Q: What surface of the target does this binder cover?

A: Mainly one face of a helix, together with a neighbouring stretch of strand and loop, on methylated-DNA--[protein]-cysteine S-methyltransferase from Schleiferilactobacillus harbinensis. All structures and binding effects here are computed, not measured.

Q: The target sequence is: MLTEYLTTAVHSPWGEFTVITAPQGLVFVGSPGRVGLNEWQQFAPQWRTVAAAPMPSDQAVALQMAFTAYFTGAQHTVQWPLAPFSTGTPQQQQVWQALAAVPYGTTISYTALAARCGLAHAVRAVASAVGKNPLLIVLPCHRIVRQDGSVGQYRAGTAMKQQLITFEHDQLTV

The starting minibinder, of 75 residues, is: LAKFFLFFFRYWKTLGKKDKKRYKRFFHRTFLRNYFGGPPTKAQVASLADDLSALAGEDDDFSDFLSDDDDFDDF

Predicted starting complex, target first:
């Protein structure tokens, strides 16, 4: 067995996220609720026939604690390792790496993200890559907005995106 | 923010005894101390438990989750 994938549900105010891990760390964070239950296997061709075993309970509780720390504002990140990207084109992975650097409690435009990636000429491709982010919350695509300040699309819905933006901003105000 | 307490309380209720203790200590250390500016007093616990009962539309073990207990384990 080359890779052992584990699955668990992470509890949140938006419902339960399906989270997939490999031994090296997080692989996938899906949309909350029933929409997300089979999402990861349909997310990329290489995962279509791959199974994940139930995560052992002590590890599942530790993972829930890492997400809870983010949801309560105690930490600005989910403190869990990321597995190397096993999906996406090199350009998509470049965009996803740039997402990780967008500071907590801030937003930037798709155009600004494209410039940071060295892809200023390809903003539409950057926006598409942001939408295909395999790791909701953890790779903060919710921090990327249109230049006019409108939130744009989010795989888990625009309402949740707005709530995450507002939540993070409120944690930083004094 | 009260909504977040309710969701995490519901998760906590699903846990076995060992994990309940572990998660409660974690939740106090990382969130409730910050929310109350220190370990919660009995009055603060009672007030928040009443707010959660009103929000949930039911009475439940909210005080048990919210109380700093006499557990001898360190955070």
């Amino acid at each position: 067995m080359l890779t052992e994938y584990l699955t668990t549900a992470v509890h949140s105010p938006w419902g339960e996220f399906t989270v997939i891990t490999a031994p090296q760390g997080l692989v996938f964070v899906g949309s909350p609720g029933r929409v997300g239950l089979n999402e990861w296997q349909q997310f990329a061709p290489q995962w279509r026939t791959v199974a994940a075993a139930p995560m052992p309970s002590d590890q599942a509780v530790a993972l829930q604690m890492a997400f809870t720390a983010y949801f309560t504002g105690a930490q600005h990140t989910v403190q869990w390792p990321l597995a190397p990207f096993s999906t996406g084109t090199p350009q998509q992975q470049q965009v996803w790496q740039a997402l990780a650097a967008v500071p907590y409690g801030t937003t930037i435009s798709y155009t600004a993200l494209a410039a940071r990636c060295g892809l200023a000429h390809a903003v539409r491709a950057v926006a598409s890559a942001v939408g295909k982010n395999p790791l909701l919350i953890v790779l903060p695509c919710h921090r990327i907005v249109r230049q006019d300040g409108s939130v744009g699309q989010y795989r888990a819905g625009t309402a949740m995106k707005q709530q995450l933006i507002t939540f993070e901003h409120d944690q930083l105000t004094v | 923010l009260a909504k977040f307490f309710l969701f995490f309380f519901r998760y906590w209720k699903t846990l076995g005894k060992k994990d309940k203790k572990r998660y409660k200590r974690f939740f106090h250390r990382t969130f409730l101390r910050n929310y109350f500016g220190g370990p919660p007093t009995k009055a603060q616990v009672a007030s928040l438990a009443d707010d959660l009962s009103a929000l949930a539309g039911e009475d439940d073990d909210f005080s048990d989750f919210l109380s700093d207990d006499d557990d001898f384990d360190d955070f």

How are candidates compared?

A: Each is made from the best design so far, called the reference, and judged against it. The starting design is the first reference.

Q: What comes of tyrosine in place of Phe7, in the binder's first helix?

A: A large predicted loss. Phe7 rests against the target's Ser12 and Pro13, and the candidate has no reliable bound model. Tyrosine adds only a hydroxyl, which may be hard to accommodate against that loop.

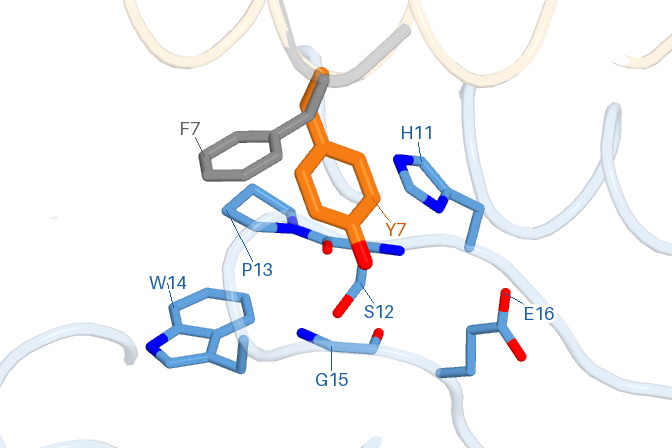
Tyrosine (orange) in place of Phe7 (gray), overlaid on the reference pose beside target residues (blue) including Ser12 and Pro13. Only one of the repeated predictions is pictured each time, with dashes for its possible hydrogen bonds; the text follows the consensus of the predictions, so the two can differ.

Q: And methionine in place of Thr30, in the second helix?

A: It is inferior by the score. Thr30 only grazes the target's Ala74, and with the longer side chain the binder's placement becomes uncertain. So faint a contact does little to explain the loss.

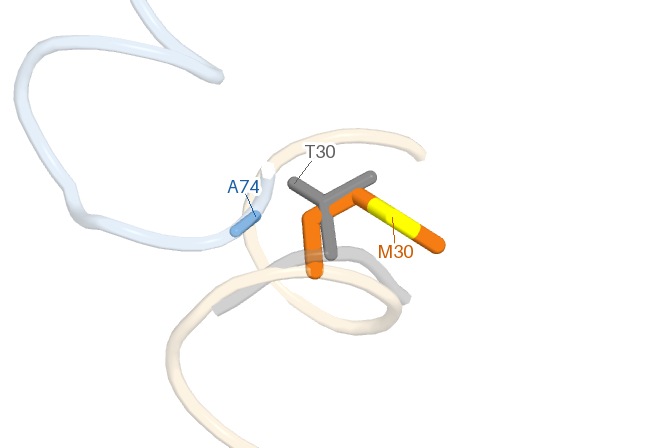
Methionine in place of Thr30, overlaid on the reference pose near the target's Ala74.

Q: What about arginine in place of Leu15, in the loop between those helices?

A: The predicted loss is large. Leu15 brushes the target's Val61, while the candidate cannot be placed with confidence. A charged group may suit that nonpolar neighbour poorly.

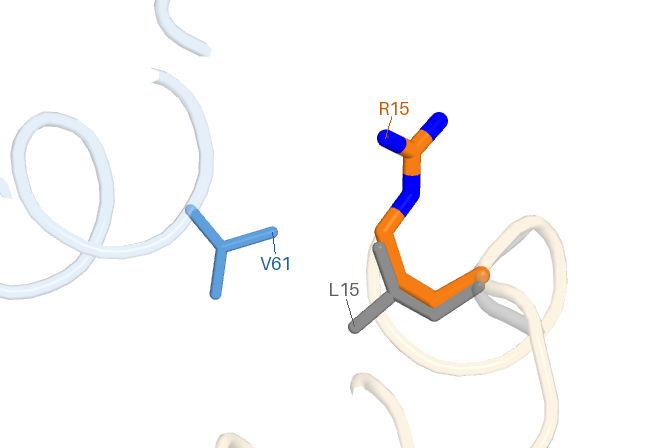
Arginine in place of Leu15, overlaid on the reference pose near the target's Val61.

Q: How does tryptophan in place of Arg22, in the second helix, fare?

A: It is far inferior by the score. Arg22 hydrogen-bonds to the backbone of the target's Asp58 and lies along Val61 and Met65. No dependable pose emerges with tryptophan, whose rigid rings probably cannot reproduce that mix of reach and packing.

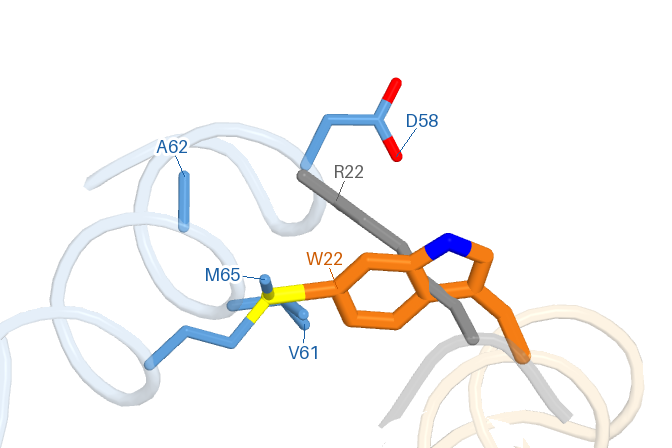
Tryptophan in place of Arg22, with the target's Asp58, Val61 and Met65.

Q: Back in the loop, what about tyrosine in place of Leu15?

A: Another large predicted loss. The fate of the light contact with the target's Val61 is unclear, as the pose is unreliable. Since both arginine and tyrosine do badly, size or the shape of the binder's loop may matter more than charge.

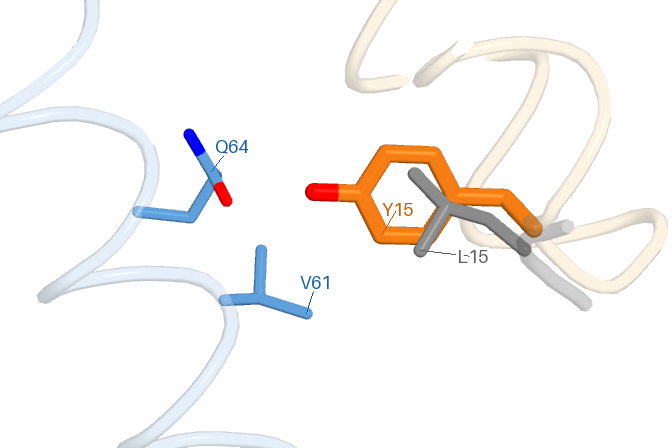
Tyrosine in place of Leu15, with the target's Val61 and Gln64.

Q: Suppose a candidate has isoleucine in place of Phe7, serine in place of Tyr11 and threonine in place of Asp19?

A: By the score it is far inferior. In the reference, Phe7 meets the target's Ser12 and Pro13, Tyr11 its His11 and Gln64, and Asp19 its Val61. The candidate finds no convincing pose. Removing two rings from the first helix plausibly costs packing, but no single mutation can be blamed.

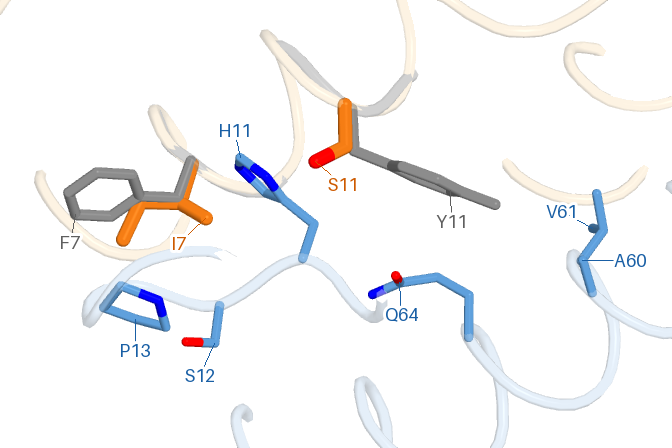
Isoleucine in place of Phe7 and serine in place of Tyr11, overlaid on the reference pose near the target's His11, Pro13 and Gln64.

Q: What of leucine in place of Arg22, phenylalanine in place of Tyr23 and glutamate in place of Asp51?

A: Together they bring a large predicted loss, with no trustworthy pose. Leucine cannot make Arg22's hydrogen bond to the target's Asp58, and phenylalanine lacks the hydroxyl for Tyr23's bond to the target's Thr68. Asp51, in the binder's third helix, has no lasting target contact, so the missing bonds are the likelier cause.

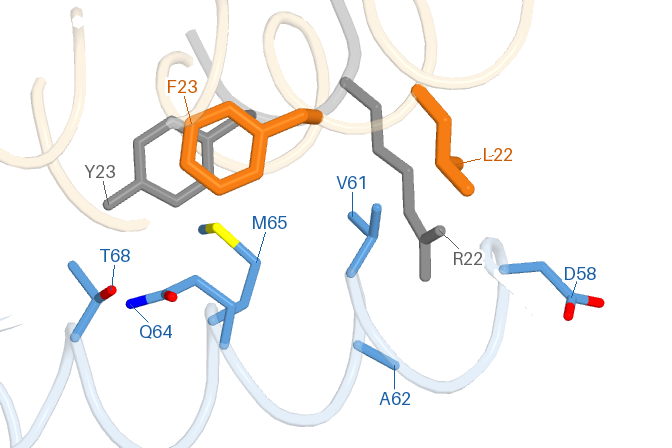
Leucine in place of Arg22 and phenylalanine in place of Tyr23, with the target's Asp58, Met65 and Thr68.

Q: And threonine in place of Asp19 with arginine in place of Phe26, both in the second helix?

A: That pair is far inferior by the score. Asp19 touches the target's Val61, and Phe26 covers its Met65, Thr68 and Ala69. The new pose is uncertain. A charge on this largely nonpolar patch could be costly, though the threonine may contribute too.

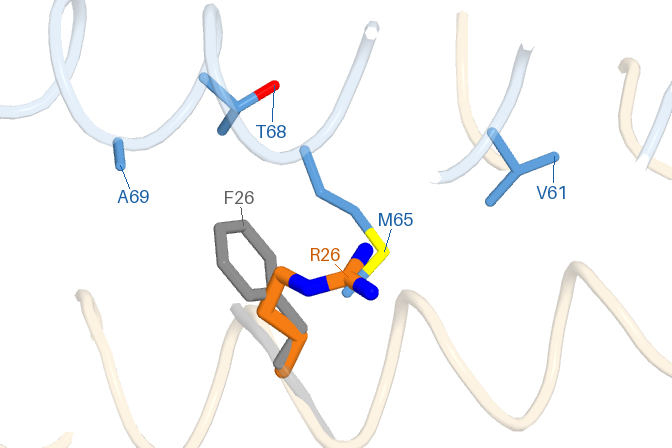
Arginine in place of Phe26, overlaid on the reference pose near the target's Met65, Thr68 and Ala69.

Q: How about serine in place of Tyr11 with leucine in place of Phe27?

A: A large loss is predicted. Tyr11 lies against the target's His11 and Gln64, and Phe27 against its Thr68; the candidate has no settled placement. Serine is probably too short to do the tyrosine's job, but it is never tested alone.

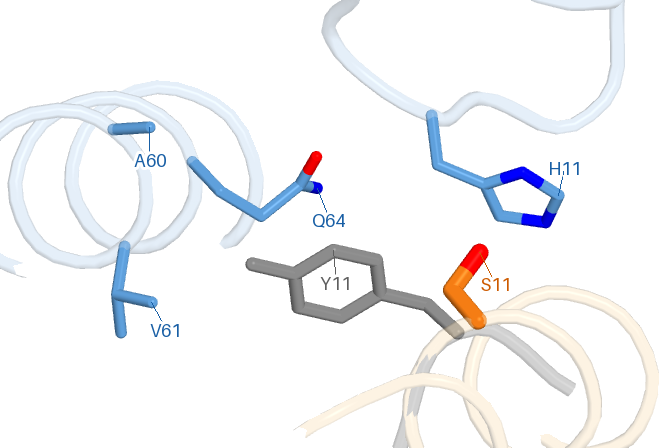
Serine in place of Tyr11, overlaid on the reference pose near the target's His11 and Gln64.

Q: What does methionine in place of Leu1, at the binder's amino terminus, do?

A: It gives a predicted gain, and this candidate becomes the reference. Neither side chain keeps any contact with the target, so the contacts do not explain it.

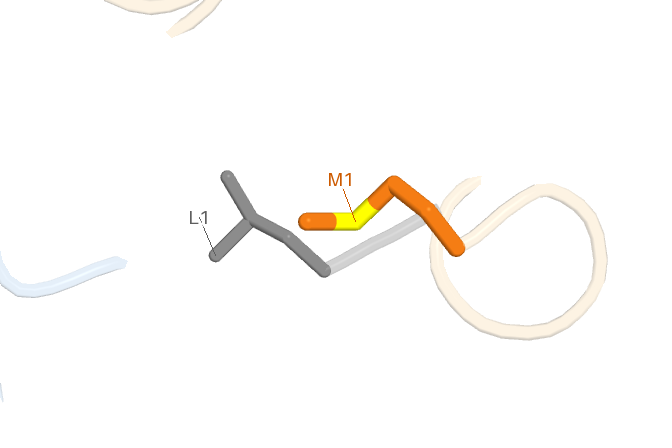
Methionine in place of Leu1, with no target residue near enough to draw.

Q: And tyrosine in place of Phe4 with alanine in place of Phe8, in the first helix?

A: The candidate is far superior by the score, and both mutations carry forward. Phe4 touches the target's Pro13, Phe71 and Thr72, whereas Tyr4 keeps only Pro13. Ala8 gives up Phe8's contacts with the target's Thr68 and Phe71. The binder's Phe7, however, now reaches both of those, plus the target's His11. Removing a bulky neighbour may let that ring settle in, although the two mutations' shares cannot be separated.

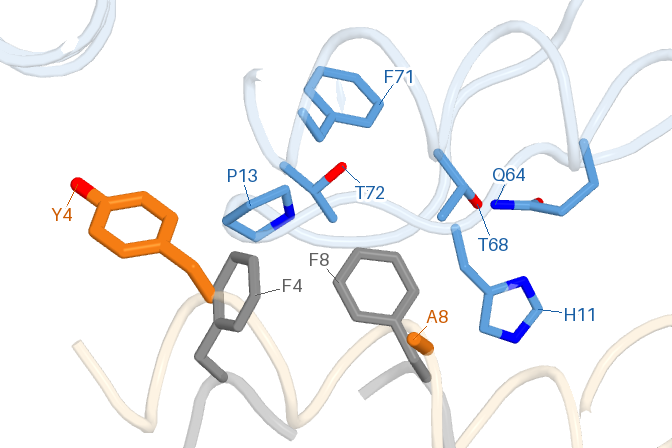
Tyrosine in place of Phe4 and alanine in place of Phe8, with the target's Pro13, Thr68 and Phe71.

Q: What follows from glutamine in place of Phe7 and asparagine in place of Phe31?

A: A large predicted loss. Phe7 now spans the target's His11, Ser12, Pro13, Thr68 and Phe71, while Phe31, in the second helix, leans on its Thr72. No reliable complex is modelled with the two amides, which are presumably poor substitutes for nonpolar packing.

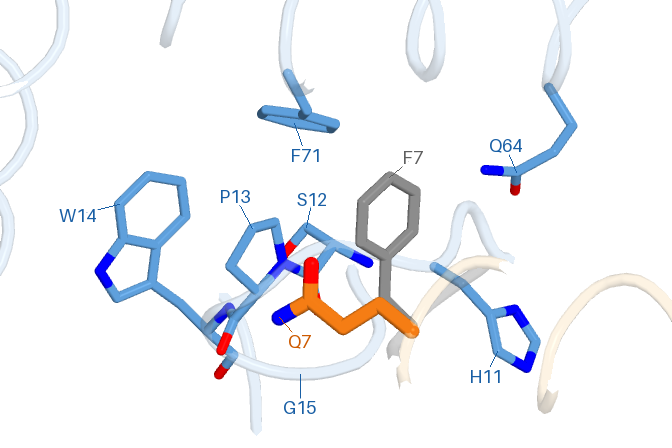
Glutamine in place of Phe7, overlaid on the reference pose near the target's His11, Pro13 and Phe71.

Q: What about proline in place of Ala8, phenylalanine in place of Tyr23 and proline in place of Phe31?

A: This is far inferior by the score, and its pose is doubtful. Ala8 has no stable target contact, but Tyr23 hydrogen-bonds to the target's Thr68 and Phe31 touches its Thr72. Besides removing a hydroxyl and a ring, the mutations put a proline into each contacting helix, which may distort them.

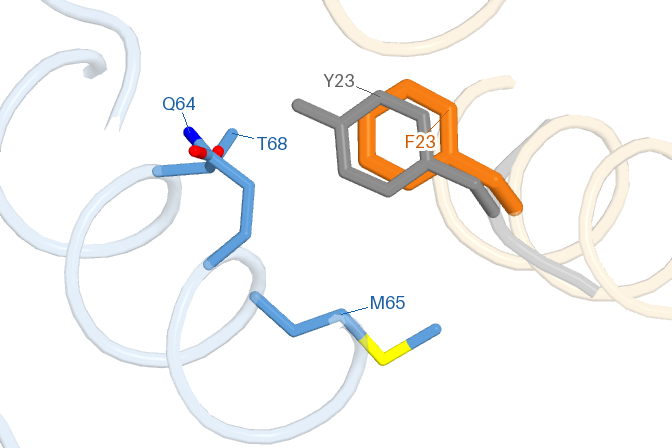
Phenylalanine in place of Tyr23, overlaid on the reference pose near the target's Gln64, Met65 and Thr68.

Q: And leucine in place of Tyr23, by itself?

A: The predicted loss is again large. Tyr23 sits against the target's Gln64, Met65 and Thr68, hydrogen-bonding to the last, whereas the leucine candidate cannot be positioned reliably. Being hydrophobic is apparently not enough here.

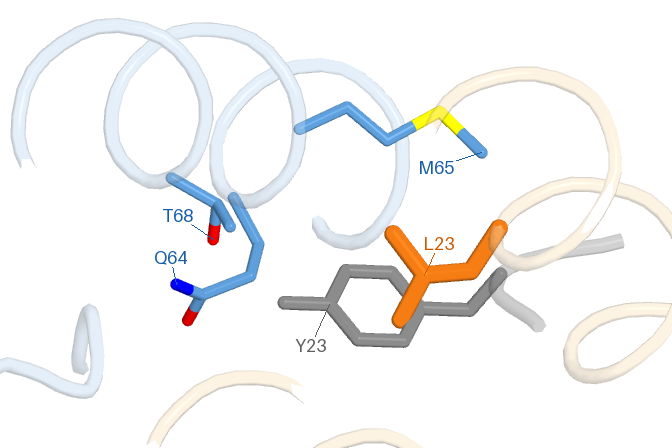
Leucine in place of Tyr23, with the target's Gln64, Met65 and Thr68.

Q: Further along that helix, what of isoleucine in place of Phe27, leucine in place of Phe31 and lysine in place of Asn34?

A: They yield a predicted gain, and all three enter the reference. Ile27 only skims the target's Thr68, where Phe27 rests more fully. Leu31 keeps the contact with the target's Thr72 and adds Ala69. Unlike Asn34, Lys34 reaches the target, lying against Ala74 and hydrogen-bonding to its backbone. Elsewhere, the binder's Tyr4 picks up the target's Phe167, and its Phe5 and Phe7 pick up the target's Thr72, suggesting a better fit across both helices.

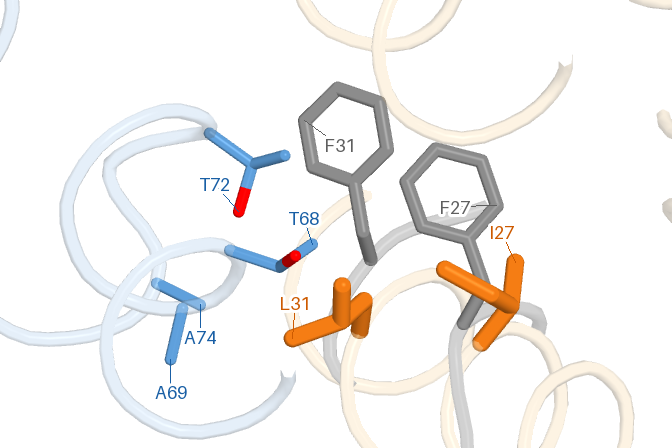
Isoleucine in place of Phe27 and leucine in place of Phe31, with the target's Thr68, Ala69, Thr72 and Ala74.

Q: What if phenylalanine returns in place of Ile27?

A: It is inferior by the score, so Ile27 stays. The restored ring makes no steady target contact, losing even isoleucine's light touch on the target's Thr68. Isoleucine may simply fit better among the binder's present side chains.

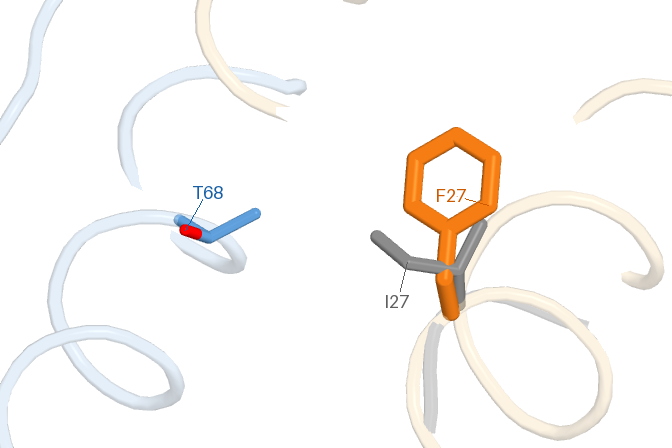
Phenylalanine in place of Ile27, with the target's Thr68.

Q: And glycine in place of Tyr23?

A: That is a large predicted loss. Tyrosine's packing and its hydrogen bond to the target's Thr68 give way to a faint touch on the target's Met65. The binder's Phe5 and Leu31 also lose the target's Thr72 and Ala69, respectively. Tyr23 seems to steady the wider interface, and glycine may also loosen the helix.

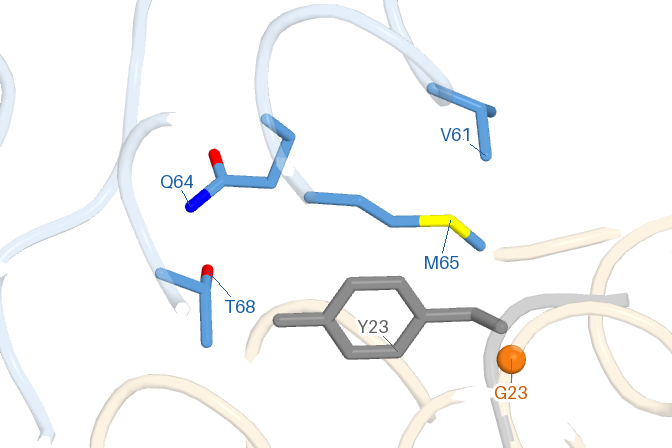
Glycine in place of Tyr23, with the target's Gln64, Met65 and Thr68.

Q: Which design ranks best overall?

A: The one carrying Met1, Tyr4, Ala8, Ile27, Leu31 and Lys34. It is far superior to the start by the score, and its interface is predicted with confidence.

Its sequence is: MAKYFLFAFRYWKTLGKKDKKRYKRFIHRTLLRKYFGGPPTKAQVASLADDLSALAGEDDDFSDFLSDDDDFDDF

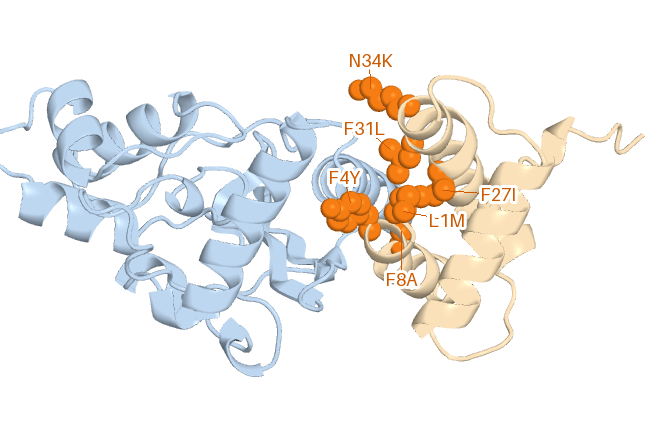
The whole final complex, with the target pale blue, the binder pale orange and side chains that differ from the start as orange spheres.

Q: What does this target want from a binder?

A: The predictions favor two aromatic anchors: phenylalanine at binder position 7, between the target's Pro13 loop and its helix around Phe71, and tyrosine at position 23, hydrogen-bonded to the target's Thr68. They also favor long, flexible donors that reach the target's backbone near either end of that helix, Arg22 to Asp58 and, on less direct evidence, Lys34 to Ala74.

In the best model, the binder's Phe5, Tyr11, Asp19, Phe26 and Leu31 supply the surrounding packing, while Tyr4 lies against the target's Phe167 and hydrogen-bonds to its Gln171. More rings do not always help: isoleucine is preferred at binder position 27, and alanine at 8 and leucine at 31 belong to favored combinations.

The predictions disfavor a hydroxyl on the binder's Phe7, tryptophan at 22, leucine or glycine at 23, and larger side chains at 15 or 30. They also count against combinations that put proline in the contacting helices or exchange interface rings for small polar or charged groups.